Q: What is the target?

A: Cgi121 from Methanomicrobia, a subunit of the tRNA-modifying KEOPS complex.

Q: Here is the target sequence: MLDSEGKKQEKEHGINCRIVAGNLSISDVADFLSGLKAIAHKYAVTIQAMNAELIAGEEHIQSAVEKAIRALKREKGITSDLGLEILLYASGRRQIERALGMGVTEGKKNVAIVIVDERGEKELEVVAEEVKGKIGIEEVPIRELESDLSNSNKKGRIKEFFSITEDEVTAVGEEKLKMLVLERVALLDVLK

And the 64-residue starting minibinder: MTKEEKVKLLDKIMRKPAQPAIDAAHEELEKNGVEPGDVVEILFLIYVAFQKKKEELRQEILNQ

Where do they meet?

A: The binder's two helices and connecting loop cover a hydrophobic patch including target V29, L33, L84, I96 and L100, bordered by K37, E97 and the polar T79–D81 loop. All structures and changes in binding here are computed, and none is confirmed by measurement.

Q: The starting binder is our working design. How does a variant with Q19E, E30M and L43Q compare in predicted affinity?

A: It falls far short. Binder M30 loses glutamate's hydrogen bonds to target T79 and S80, and binder H26 also lets go of T79. E19 gains a backbone hydrogen bond to target E97 but brings like charges together, while Q43 puts a polar group beside target L84 and L100. Any of these could contribute.

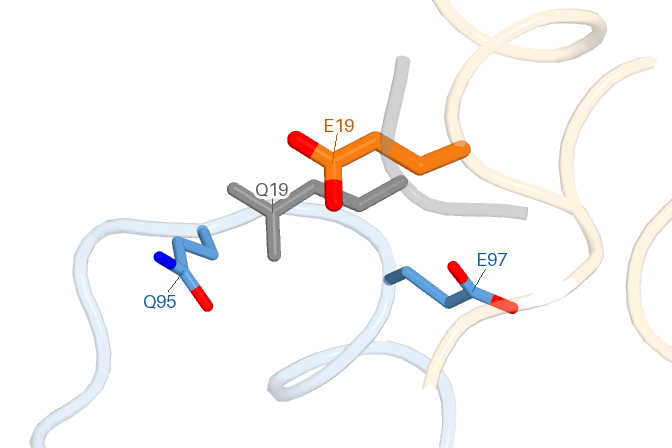
Q19E beside target Q95 and E97, with the old side chain gray, the new one orange and target residues blue. Here and below, any dashes link polar atoms that lie close in one sampled model; the text goes by what most predictions agree on, which may be fewer bonds.

Q: Weaker or stronger: the binder with P20K, D38S and F44H?

A: Stronger, as modelled, so this becomes the working design. In the second helix, H44 gives up phenylalanine's contacts with target V29 and L100, keeps L33, G103 and V104, and hydrogen-bonds to the V104 backbone. Binder L45 now reaches V29. S38 trades a salt bridge with target K37 for a hydrogen bond, and position 20 stays off the interface. Histidine's mix of ring packing and polarity may help, but its share is not isolated.

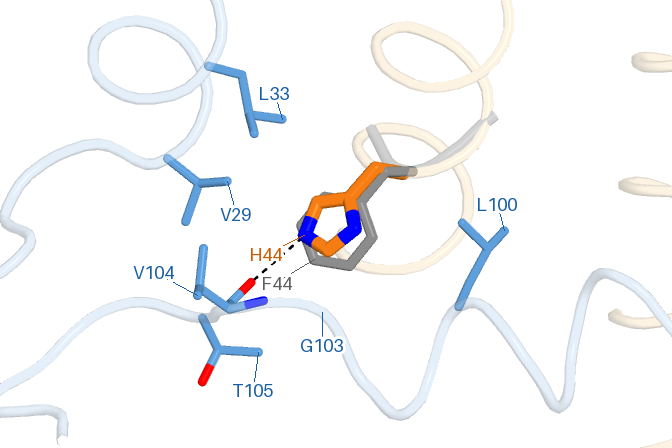
F44H with target V29, L33, L100, G103, V104 and T105.

Q: Is the variant with K12R, P17A and E56S a tighter or a looser binder?

A: Predicted to be tighter, and all three substitutions join the working design. None of these positions holds a lasting contact before or after, so contacts do not explain the gain. Removing a proline may steady the first helix.

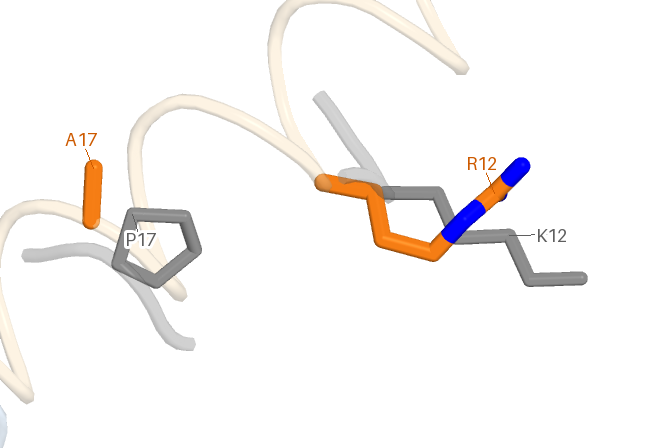
K12R and P17A, with no target residue close enough to draw.

Q: Is predicted binding lower or higher after R15E, H44Q and Y47F?

A: Essentially the same, so the working design stays. Binder Q44 keeps the hydrogen bond to the target V104 backbone and adds one to that of L100. F47 rests against target E97, L100 and G101 as tyrosine does, suggesting the hydroxyl is dispensable. E15 replaces a salt bridge to target E97 with a like-charge approach, which is either tolerated or offset.

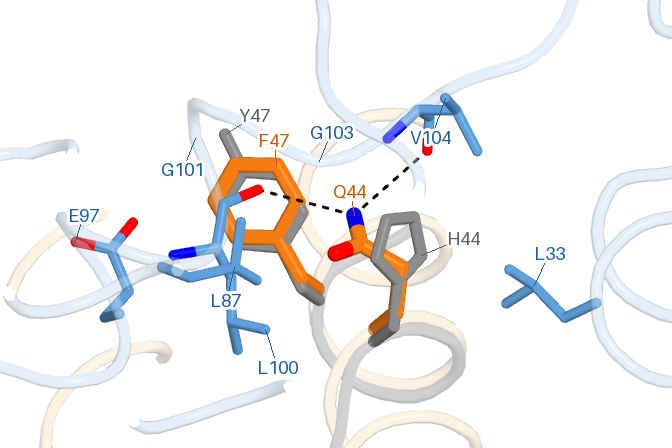
H44Q and Y47F with target residues including L33, E97, L100, G101 and V104.

Q: Tell me what A18G, Q19T and L45F do to affinity in this round.

A: They lower it in the prediction. Binder L45 spans target V29, A30 and L33, whereas phenylalanine keeps only A30, perhaps because its rigid ring fits poorly. T19 loses the hydrogen bond to target Q95. G18 grazes target E97 as alanine does, but glycine may loosen the helix.

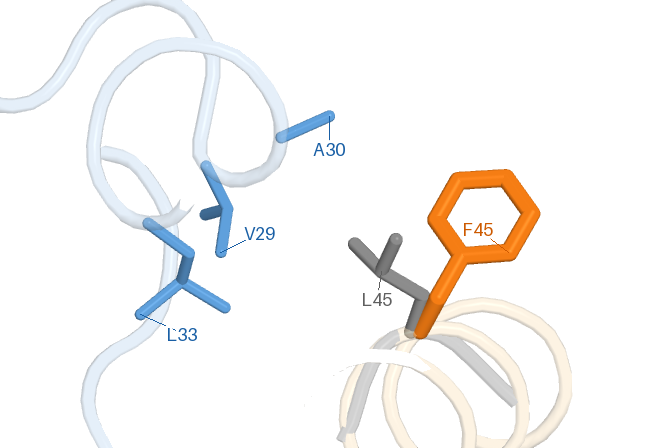
L45F with target V29, A30 and L33.

Q: How does the A18S, Q19N and V40Y variant compare with the working design?

A: Its predicted affinity is a close match, and it is not adopted. Binder Y40 keeps the backbone hydrogen bond to target D81, extends to L33, L87 and L100, and hydrogen-bonds to target Q48. S18 gains a hydrogen bond to target E97, while N19 loses the one to Q95. There seems to be room for a ring at 40, but the added contacts bring no net gain.

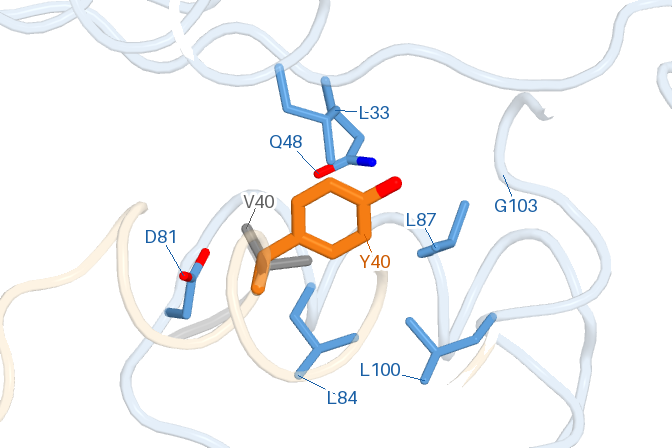
V40Y with target residues including L33, Q48, D81, L84, L87 and L100.

Q: Weaker or stronger with R15D, H26V and P36Y?

A: Much weaker, by prediction. Binder V26 still meets target I96 but cannot hydrogen-bond to T79, and binder E30 loses its bonds to T79 and the S80 backbone. In the binder's loop, Y36 lies against target T79, where proline meets D81. D15 faces target E97 with like charge, but so does E15 in a tolerated variant, making the disrupted loop contacts the likelier cause.

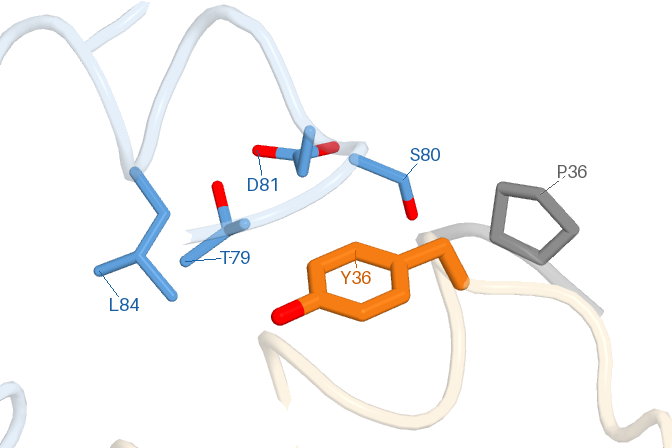
P36Y with target T79, S80, D81 and L84, the old binder laid onto the new pose.

Q: Do R15Q, I22F and E35S make a tighter or a looser binder?

A: Looser, in the model. Binder Q15 loses the salt bridge to target E97, and S35 the hydrogen bond to target H41. F22 meets the same target residues as isoleucine: I96, E97 and L100. The ring might fit less comfortably, but the contacts do not settle the cause.

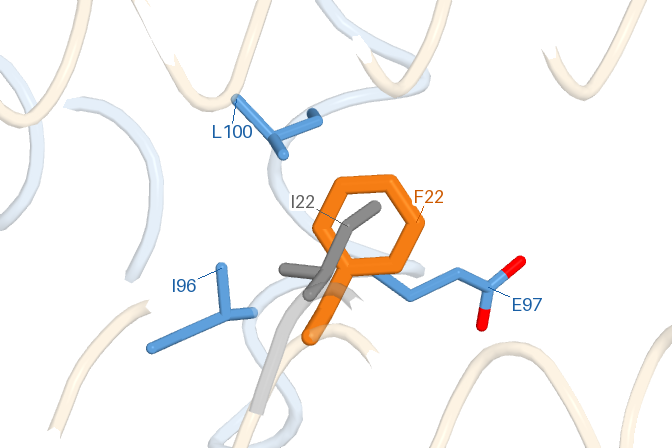
I22F with target I96, E97 and L100.

Q: Is binding lower or higher after A18R, S38N and K52M?

A: It is expected to be lower. Binder R18 gains a salt bridge to target E97, but binder Y47 loses contact with that residue, and R15 with target R98. Uncharged M52 gives up the salt bridge to target E106, while N38 preserves the hydrogen bond to target K37. The new ion pair apparently fails to repay the losses.

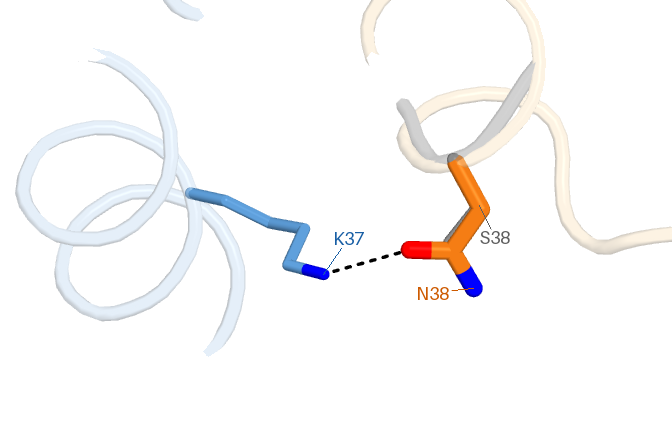
S38N with target K37.

Q: Tell me what Q19N, L45M and V48I do to affinity.

A: They leave the prediction about level, so the working design stands. Flexible binder M45 retains target V29 and A30, though not L33. I48 reaches target T105, where valine only brushes V29 and V104. N19 again forgoes the bond to target Q95, which suggests that bond is not essential.

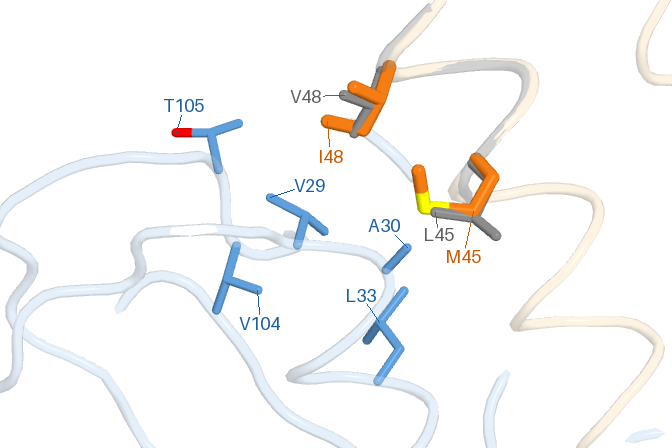
L45M and V48I with target V29, A30, L33, V104 and T105.

Q: How does the R15N, Q19Y and E30N variant compare?

A: It falls short in predicted affinity. Binder Y19 lies against target Q95 and E97 without a hydrogen bond, and N15 forms no salt bridge. Shorter, neutral N30 loses glutamate's hold on target T79 and S80. Since tolerated variants also lack those bonds at 15 and 19, position 30 is the main suspect.

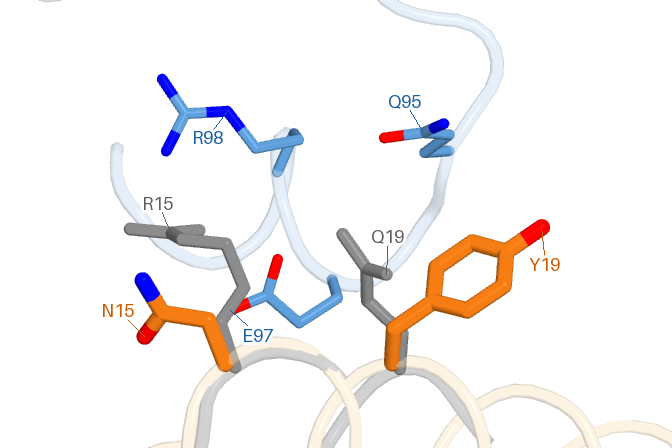
Q19Y and R15N with target Q95, E97 and R98.

Q: Weaker or stronger with K20P, E35P and E41Q?

A: Neither, as computed, and nothing carries forward. Binder Q41 keeps glutamate's packing against target L33 and K37, replacing the K37 salt bridge with hydrogen bonds to S34 and K37. P35 drops the bond to target H41 at no evident cost. Restoring P20, away from the interface, hints that K20 matters little.

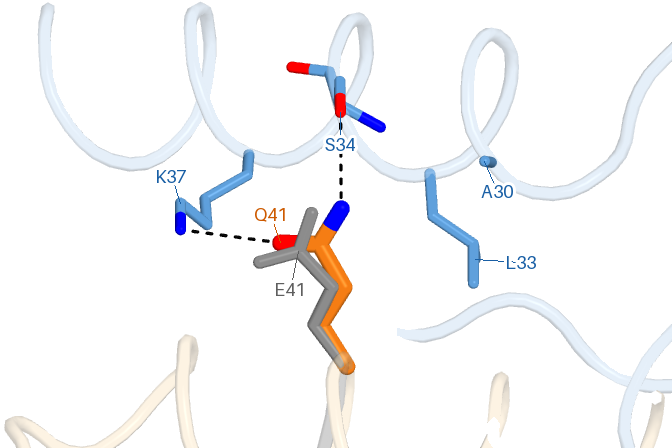
E41Q with target A30, L33, S34 and K37.

Q: Tighter or looser with R15M, E35D and L43F?

A: Far looser, the prediction says. Binder L43 only skims target L84, I96 and L100. Phenylalanine presses against L84 and I96, while binder H26 and E30 lose their hydrogen bonds to target T79, and I22 leaves L100. The added bulk may displace the first helix. M15 and D35 also lose their bonds to target E97 and H41, though other variants tolerate those losses.

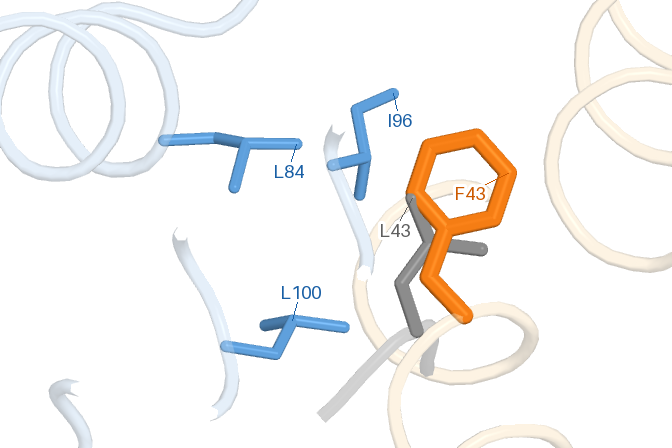
L43F with target L84, I96 and L100.

Q: Is binding lower or higher after Q19L, E30D and L43E?

A: Predicted to be far lower. The variant cannot be placed reliably on the target, so its contacts are unknown. Plausibly, binder D30 is too short for the target T79–S80 loop, and E43 puts charge against a hydrophobic surface. L19 also lacks the amide that bonds to target Q95.

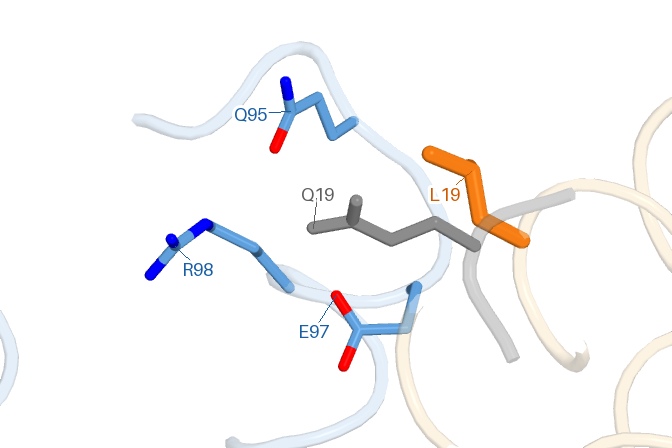
Q19L with target Q95, E97 and R98.

Q: Tell me what E30D, L45V and Y47L do to affinity.

A: They lower it sharply in the model. Binder D30 keeps the charge yet loses the target loop, suggesting that reach matters, and H26 again releases target T79. Smaller V45 retains only target A30, and L47 only target L100, so the second helix also covers less of the site.

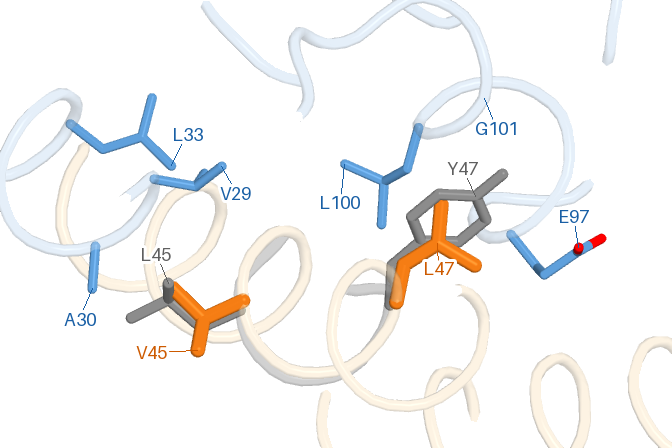
Y47L and L45V with target V29, A30, L33, E97, L100 and G101.

Q: Which design is best overall?

A: The working design from round three, carrying K12R, P17A, P20K, D38S, F44H and E56S. It is predicted to bind far better than the start, with a confidently modelled interface.

Its sequence is: MTKEEKVKLLDRIMRKAAQKAIDAAHEELEKNGVEPGSVVEILHLIYVAFQKKKESLRQEILNQ

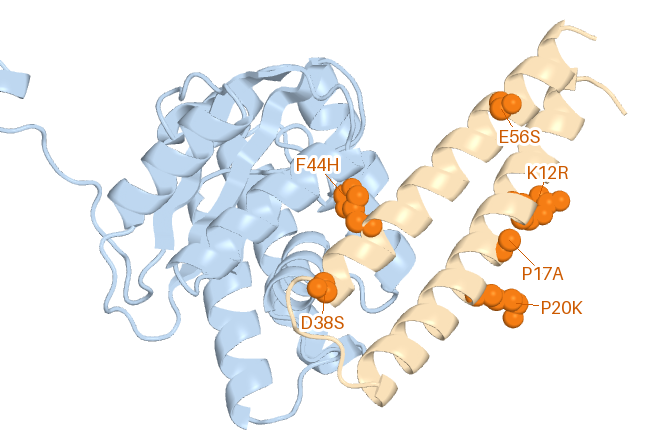
The final complex, with the target pale blue, the binder pale orange and side chains that differ from the start as orange spheres.

Q: What does this target want from a binder?

A: The predictions favor binder H26 and E30 hydrogen-bonded to the target T79–S80 loop, with the G37 and V40 backbones holding target D81. They favor moderately sized hydrophobic residues over the patch: I22, L43, and leucine or methionine at 45. Position 44 suits histidine or glutamine, which can bond to the target V104 backbone, and 47 suits an aromatic ring. Polar residues at 38 and 41 serve target K37, and K52 pairs with target E106. Binder positions 15, 19 and 35 and the side chain at 40 appear more forgiving.

Because substitutions come in groups, individual effects remain inferences. Still, the predictions argue against shortening or replacing E30, putting polarity or a ring at 43, or putting a ring or valine at 45. Above all, they disfavor changes that pull the first helix off target T79, even when new contacts appear elsewhere.